# Fitting an antibody to an anti-sigma factor antagonist

The surface this antibody Fv covers on its target, an anti-sigma factor antagonist, is made largely of loops, with helices alongside. It mixes arginines with leucines and valines.

Target sequence: MPENHVRRGAAEQTGHGAAEARRAPGGATVLPLRGDIDLLTVPALAERLDALTACPSPDLVLDLRPVDFIDCAGLGVLCRARNRTLARRGRLRLVADSPCFLRMLRVTGLSGVFEVHRQLPAACR

Starting antibody: VH: QVQLVQSGAEVKKPGSSVKVSCKASGGTYSMLDISWVRQAPGQGLEYLGWIDADEDKTKYNEKFKGRVTITADKSTSTAYMELSSLRSEDTAVYYCARPDDDVVDDKSIRYWGQGTMVTVSS VL: DVVMTQSPLSLPVTLGQPASISCRSSQSLLNKNGNNLLYWFQQRPGQSPRRLIYKGWLLDSGVPDRFSGSGSGTDFTLKISRVEAEDVGVYYCMQMFKFPHTFGQGTKLEIK

The two are predicted to dock like this:
């Protein structure tokens, strides 16, 4: 089924933040993010990411392709998730293909800090 | 699916040159970043050099200084490795290899060609 | 050049038993971002090399989870928890910290 109406009301109302996480066939957890990831939306996202990175050896994929805007607070929460993941011998991947986002990583000195994929890895589809 | 298809086996005399081709296909992005590695019969792996055709950069292992030339043709997605002044110890299987095409700024080796046997004998 | 030293060079193993291959570099492979630029490859008889592990411990897609990588800095280990018949081949570590990139000598894994 291409559509699930149970979640639609909450996501459509805000249009921002995180969608529903899912477990991929390869064992990774995939969390699509959308809309603005900024000072206003970061607190809820940080809590969600802290929960998803609390297990041993977390394997987390953040799909940023639907994200419209991300600021320094947003990058900060991604860095926190990365640090938590590494501390637990886990893995964090970002999916992003926006030239604007990739340039932001370079300008902020975060080039090479994240493992960035241009599309969902095959095992995560 | 990423694929690297190399040209066929070659038999060469000492002092001559060989040029091996490597055609890349099946990737999501038109990126041509190719490494060359060789393996003499019964021996280990030895890195020759690489090319980043998008940035028009090459780098060569100093051991092969002046003898190896790596080029690329982006329009055909093909890289080339030419080794000159061939000696018998250059007899080896020559591999091309590339990074994962989906990973940003990845310069590592992920996918390998099938190998090209080059035999140098008198 | 960074020297990569593997041990053992020959590794006969009984089916179903664990196997462990050591790789030591002449200098640290840990970069400023906290990544070890160390890679493991498997070469089955008559085939091209296949990457198993990147950045010291990360398992490539499609590689069985009986393979694992560990270590940091100068000392690295590839482990196979239960050796299977298809694991026969030569295993290489490679560093990409400093050019030219260099490989270990290889470890030939055979079934007893």
């Amino acid at each position: 089924m291409p559509e699930n109406h149970v979640r639609r009301g909450a996501a459509e109302q805000t249009g921002h933040g995180a969608a529903e996480a899912r477990r991929a066939p390869g064992g990774a957890t995939v969390l699509p993010l959308r809309g603005d990831i900024d000072l206003l939306t970061v607190p809820a996202l940080a809590e969600r990411l802290d929960a998803l990175t609390a297990c041993p050896s977390p394997d987390l994929v953040l799909d940023l392709r639907p994200v419209d805007f991300i600021d320094c607070a947003g990058l900060g929460v991604l860095c926190r998730a990365r640090n938590r993941t590494l501390a637990r011998r886990g893995r964090l991947r970002l999916v992003a293909d926006s030239p604007c986002f990739l340039r932001m990583l370079r300008v902020t000195g975060l080039s090479g800090v994240f493992e960035v994929h241009r599309q969902l890895p095959a095992a995560c589809r | 699916q990423v694929q690297l298809v190399q040209s066929g086996a070659e038999v060469k005399k000492p002092g001559s040159s060989v040029k091996v081709s490597c055609k890349a296909s099946g990737g999501t992005y038109s990126m041509l970043d190719i490494s060359w590695v060789r393996q003499a019969p019964g021996q280990g792996l030895e890195y020759l050099g690489w090319i980043d055709a998008d940035e028009d950069k090459t780098k060569y292992n100093e051991k092969f200084k002046g003898r190896v030339t790596i080029t690329a043709d982006k329009s055909t997605s093909t890289a080339y490795m030419e080794l000159s002044s061939l000696r018998s110890e250059d007899t080896a299987v020559y591999y091309c290899a590339r990074p994962d095409d989906d990973v940003v700024d990845d310069k590592s080796i992920r996918y390998w060609g099938q190998g090209t046997m080059v035999t140098v004998s008198s | 050049d960074v020297v990569m030293t593997q041990s053992p060079l020959s590794l006969p193993v009984t089916l179903g038993q664990p196997a462990s291959i050591s790789c030591r570099s002449s200098q640290s492979l840990l970069n400023k971002n906290g990544n070890n630029l160390l890679y493991w490859f498997q070469q089955r008889p008559g085939q091209s090399p296949r990457r198993l592990i990147y950045k010291g411990w990360l398992l490539d897609s499609g590689v069985p989870d009986r393979f694992s990588g560990s270590g940091s800095g100068t000392d690295f280990t590839l482990k196979i928890s239960r050796v299977e018949a298809e694991d026969v081949g030569v295993y290489y570590c490679m560093q990409m910290f400093k050019f030219p990139h260099t490989f270990g000598q290889g470890t030939k894994l055979e079934i007893k």

HC and LC mark the antibody's heavy and light chains, and residues are numbered sequentially along each chain. Every structure and outcome here is computed, and none has been tested in the laboratory. The starting antibody serves as the current lead until a mutant outranks it.

## 1. HC Val104 to Ile

HC Val104 rests against target Leu102, Val116 and Arg118, and pairs its backbone with that of Val116. What does one more carbon do? The mutant ranks about level, so valine stays. Isoleucine keeps the same contacts and adds none.

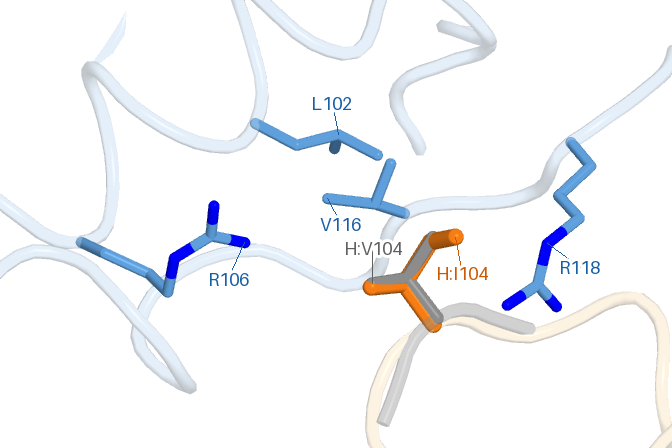
HC Val104 (gray) to Ile (orange), with target Leu102, Arg106, Val116 and Arg118 in blue. In every panel, a dashed line is a polar contact in that particular model; only those that persist from model to model count as bonds in the text.

## 2. HC Tyr29 to Trp

HC Tyr29 lies against target Arg118. Does a larger ring matter? The calculation has no real preference, and tyrosine remains. Tryptophan finds no steady partner. Elsewhere, HC Asp102 gains a hydrogen bond to target Gln119 while LC Trp57 loses target Arg89, so the changes may cancel.

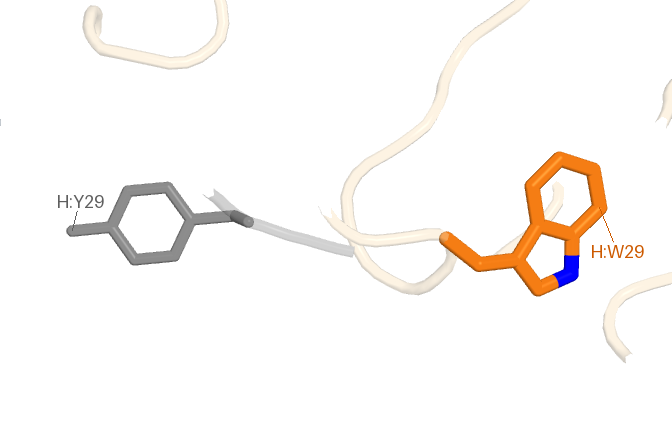
HC Tyr29 to Trp, with the old binder laid onto the new pose and no target residue near enough to draw.

## 3. LC Trp57 to Ser

LC Trp57 covers target Arg89 and Gly90. How does a small polar residue compare? It is predicted to bind worse. Serine makes no lasting contact, probably because it cannot reach that loop.

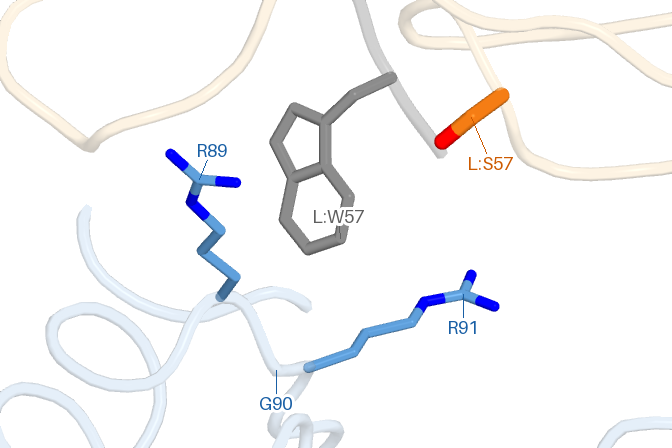
LC Trp57 to Ser, beside target Arg89, Gly90 and Arg91.

## 4. LC Tyr54 to Leu

LC Tyr54, a framework residue, hydrogen-bonds to target Arg91 and Glu115. What happens with leucine? The mutant ranks far lower. It cannot be placed on the target with confidence, so its contacts are unknown, though leucine lacks the hydroxyl that those bonds presumably need.

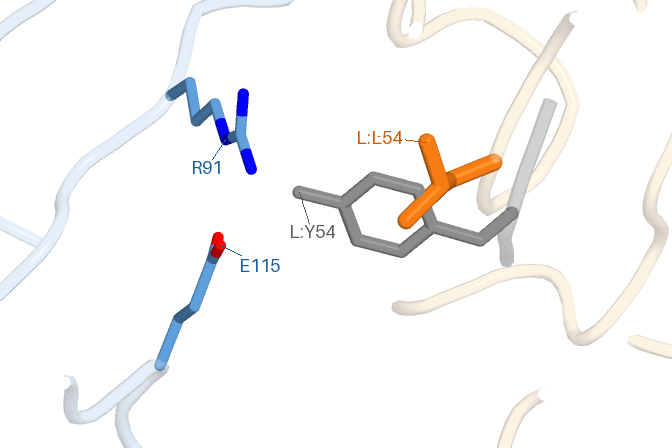
LC Tyr54 to Leu, with target Arg91 and Glu115.

## 5. HC Val104 to Phe

How does an aromatic ring fare where HC Val104 meets target Leu102, Val116 and Arg118? It comes out far behind in the prediction, with no reliable binding pose. Since isoleucine is tolerated, the ring may be too bulky to let the backbones pair.

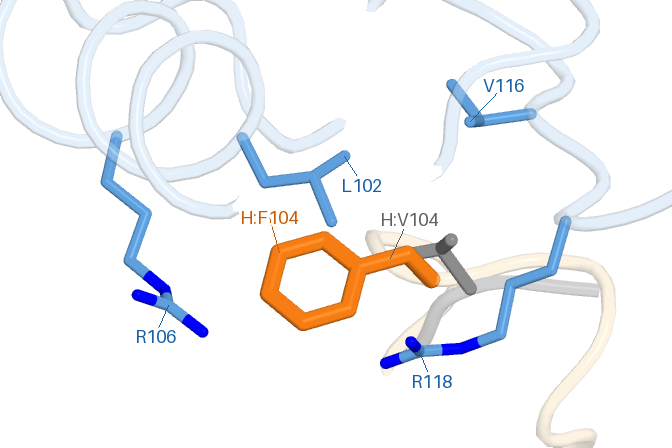
HC Val104 to Phe, with target Leu102, Arg106, Val116 and Arg118.

## 6. HC Asp105 to Phe

HC Asp105 only grazes target Ser111. What does phenylalanine do here? This mutant is predicted to bind far better and becomes the current lead. The ring nestles against target Leu102, Leu105, Arg106, Ser111 and Val116, and covering this largely nonpolar patch likely explains the gain. LC Asn33 also gains packing against target Gly112, as does LC Tyr54 against target Glu115.

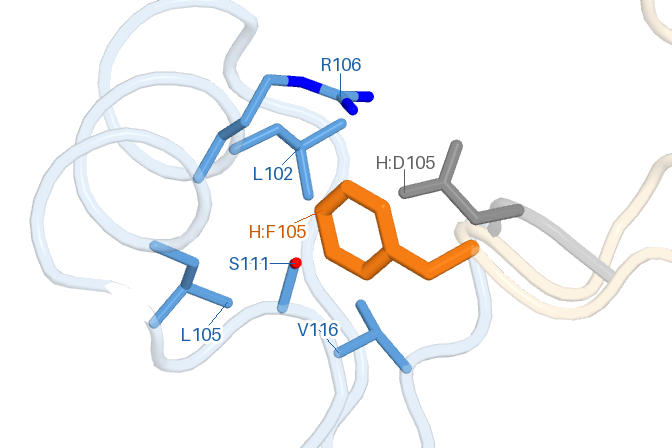
HC Asp105 to Phe, among target Leu102, Leu105, Arg106, Ser111 and Val116.

## 7. HC Phe105 to Tyr

HC Phe105 now occupies the patch around target Leu102 and Leu105. What if it carries a hydroxyl? The substitution is disfavored by the calculation. Tyrosine hydrogen-bonds to the backbone of target Leu102 but retains packing only with Ser111. Satisfying the hydroxyl seems to draw the ring off the nonpolar surface.

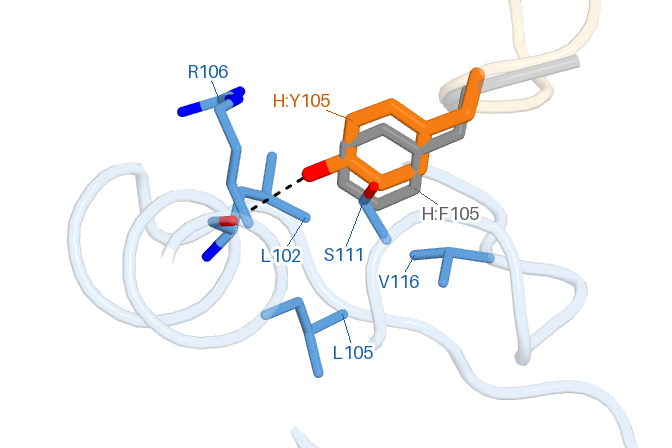
HC Phe105 to Tyr, among target Leu102, Leu105, Arg106, Ser111 and Val116.

## 8. HC Phe105 to Thr

And if a short, branched side chain replaces the ring on that patch? The mutant is far inferior by the score, so phenylalanine stays. Threonine hydrogen-bonds to the backbone of target Phe114 and Val116 but packs only against Val116. HC Val104 loses its own packing there, and HC Asp101 loses a backbone hydrogen bond to target Arg118. The new bonds apparently cannot make up for these losses.

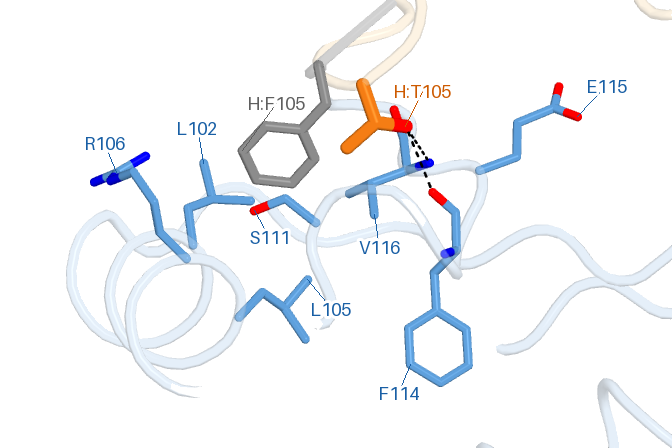
HC Phe105 to Thr, with target residues including Leu102, Leu105, Phe114 and Val116.

## 9. LC Asn33 to Gln

LC Asn33 touches target Gly112 and Val113, hydrogen-bonds to the Gly112 backbone, and bonds through its own backbone to target Arg82. What does a longer amide change? The mutant ranks lower. Glutamine keeps everything except the bond to Gly112, suggesting that its amide overshoots.

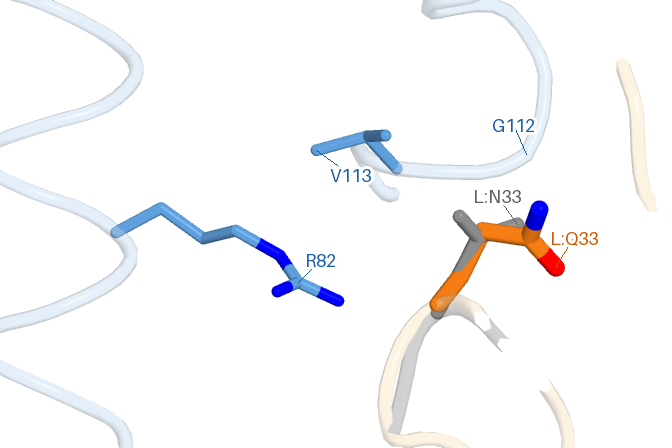
LC Asn33 to Gln, near target Arg82, Gly112 and Val113.

## 10. HC Val103 to Leu

In the current lead, HC Val103 just brushes target Val116 and His117. How does extra reach play out? Leucine comes out behind in the prediction and is dropped. It does settle against target Glu115 and His117, so the contacts do not explain the result.

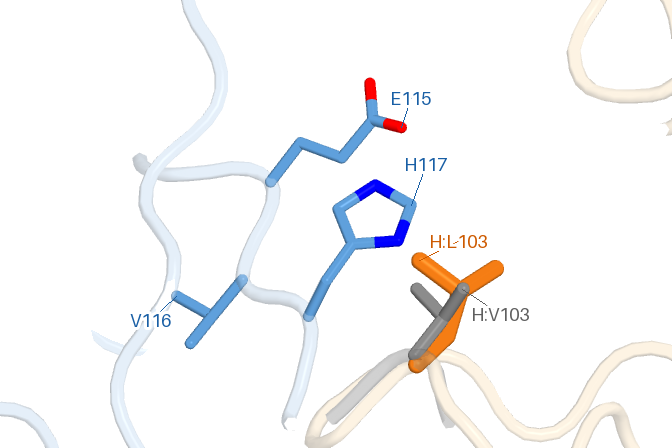
HC Val103 to Leu, alongside target Glu115, Val116 and His117.

## 11. HC Tyr29 to Phe

Does the hydroxyl matter where HC Tyr29 leans on target Arg118? The prediction is essentially a tie, and tyrosine is kept. Phenylalanine makes the same contact, so the hydroxyl appears to add little.

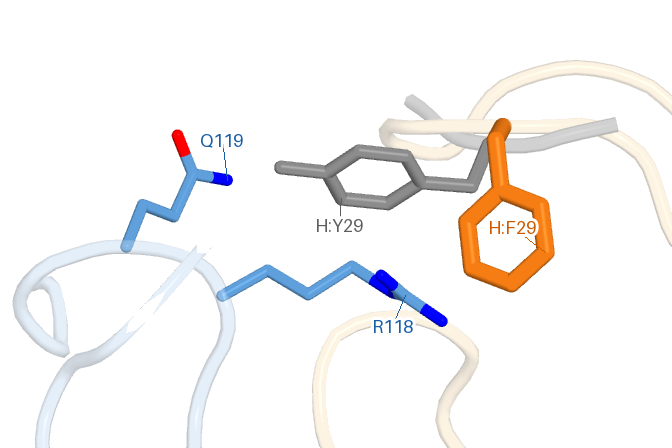
HC Tyr29 to Phe, near target Arg118 and Gln119.

## 12. LC Trp57 to Tyr

LC Trp57 now spans target Arg89, Gly90 and Arg91. What comes of a smaller ring with a hydroxyl? The calculation favors it, and this mutant becomes the current lead. Tyrosine stays against Arg89 and hydrogen-bonds to the Gly90 backbone, while the backbone of LC Leu59 gains a bond to target Arg91. These bonds probably outweigh the reduced packing.

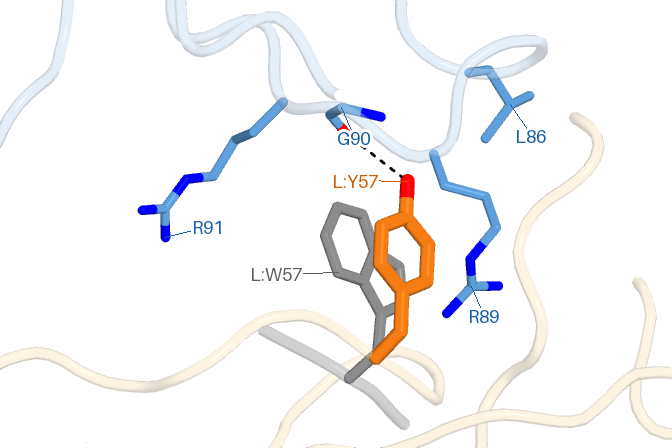
LC Trp57 to Tyr, beside target Leu86, Arg89, Gly90 and Arg91.

## 13. HC Met31 to Asp

HC Met31 has no steady contact with the target. Does a negative charge register there? The ranking hardly moves, and methionine stays. Aspartate also finds no partner, likely because the position is too distant.

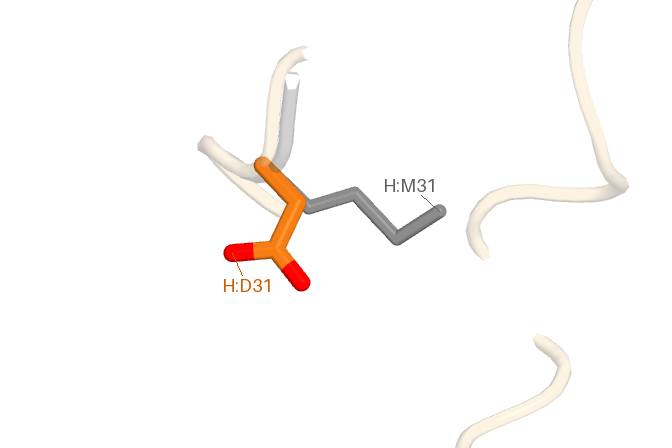
HC Met31 to Asp, with no target residue near enough to draw.

## 14. LC Tyr57 to Lys

LC Tyr57 engages target Arg89 and the Gly90 backbone. How does a flexible, charged side chain compare? The mutant is predicted to bind far worse, so tyrosine remains. Lysine makes no stable contact, perhaps because the nearby arginines repel it. The bond from LC Leu59 to target Arg91 also disappears, along with the packing of LC Tyr54 on target Glu115 and HC Val103 on target His117.

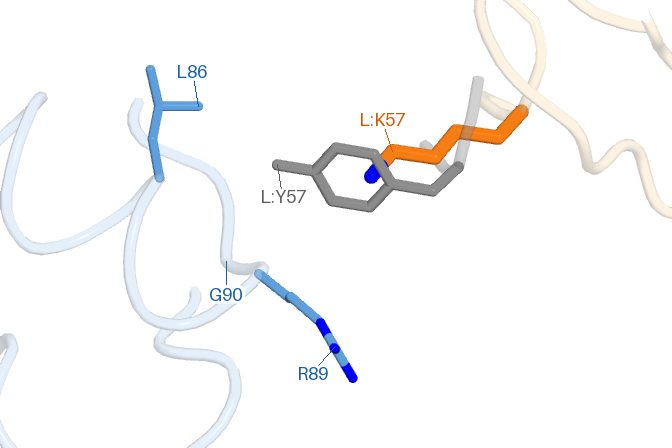
LC Tyr57 to Lys, beside target Leu86, Arg89 and Gly90.

## 15. HC Asp101 to Pro

HC Asp101 hydrogen-bonds through its backbone to target Arg118. What does proline do to this loop? The mutant ranks higher and becomes the current lead. The bond persists, and HC Thr28 gains packing against target Gln119 as HC Asp102 loses it. That exchange explains little, but proline may steady the loop in its bound shape.

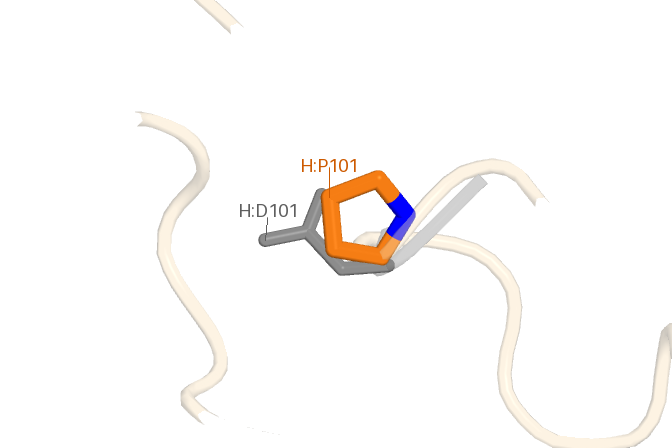
HC Asp101 to Pro, with no target residue near enough to draw.

## What this target wants

The best design overall carries HC Asp105 to Phe, LC Trp57 to Tyr and HC Asp101 to Pro. It ranks far above the start, and its interface is predicted with confidence.

Final antibody: VH: QVQLVQSGAEVKKPGSSVKVSCKASGGTYSMLDISWVRQAPGQGLEYLGWIDADEDKTKYNEKFKGRVTITADKSTSTAYMELSSLRSEDTAVYYCARPDPDVVFDKSIRYWGQGTMVTVSS VL: DVVMTQSPLSLPVTLGQPASISCRSSQSLLNKNGNNLLYWFQQRPGQSPRRLIYKGYLLDSGVPDRFSGSGSGTDFTLKISRVEAEDVGVYYCMQMFKFPHTFGQGTKLEIK

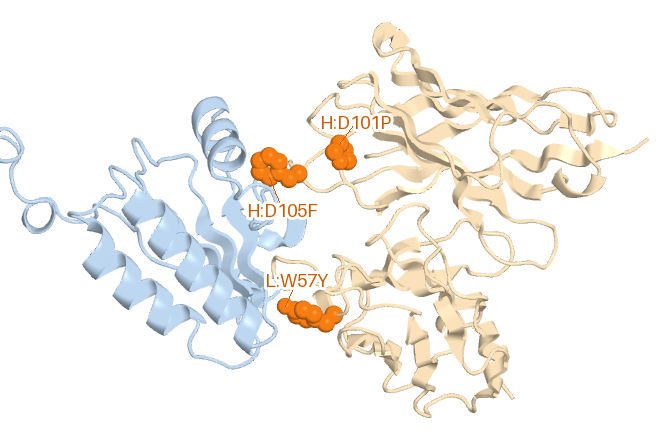
The final complex, with the target pale blue, the binder pale orange and the side chains that differ from the start as orange spheres.

On the heavy chain, the predictions favor a third hypervariable loop that pairs its backbone with target Val116 and Arg118. They prefer proline at HC 101, valine at HC 103, valine or isoleucine at HC 104, and especially phenylalanine at HC 105, on the nonpolar patch around target Leu105. HC 29 and HC 31 tolerate the substitutions tried.

On the light chain, they favor well-placed hydrogen bonds: asparagine at LC 33 for the target's Gly112 backbone, tyrosine at LC 54 for its Arg91 and Glu115, and tyrosine at LC 57 for its Gly90 backbone.

They disfavor leucine at HC 103, phenylalanine at HC 104, polar groups at HC 105, a longer amide at LC 33, leucine at LC 54, and giving up the ring at LC 57, particularly for a positive charge beside the target's arginines.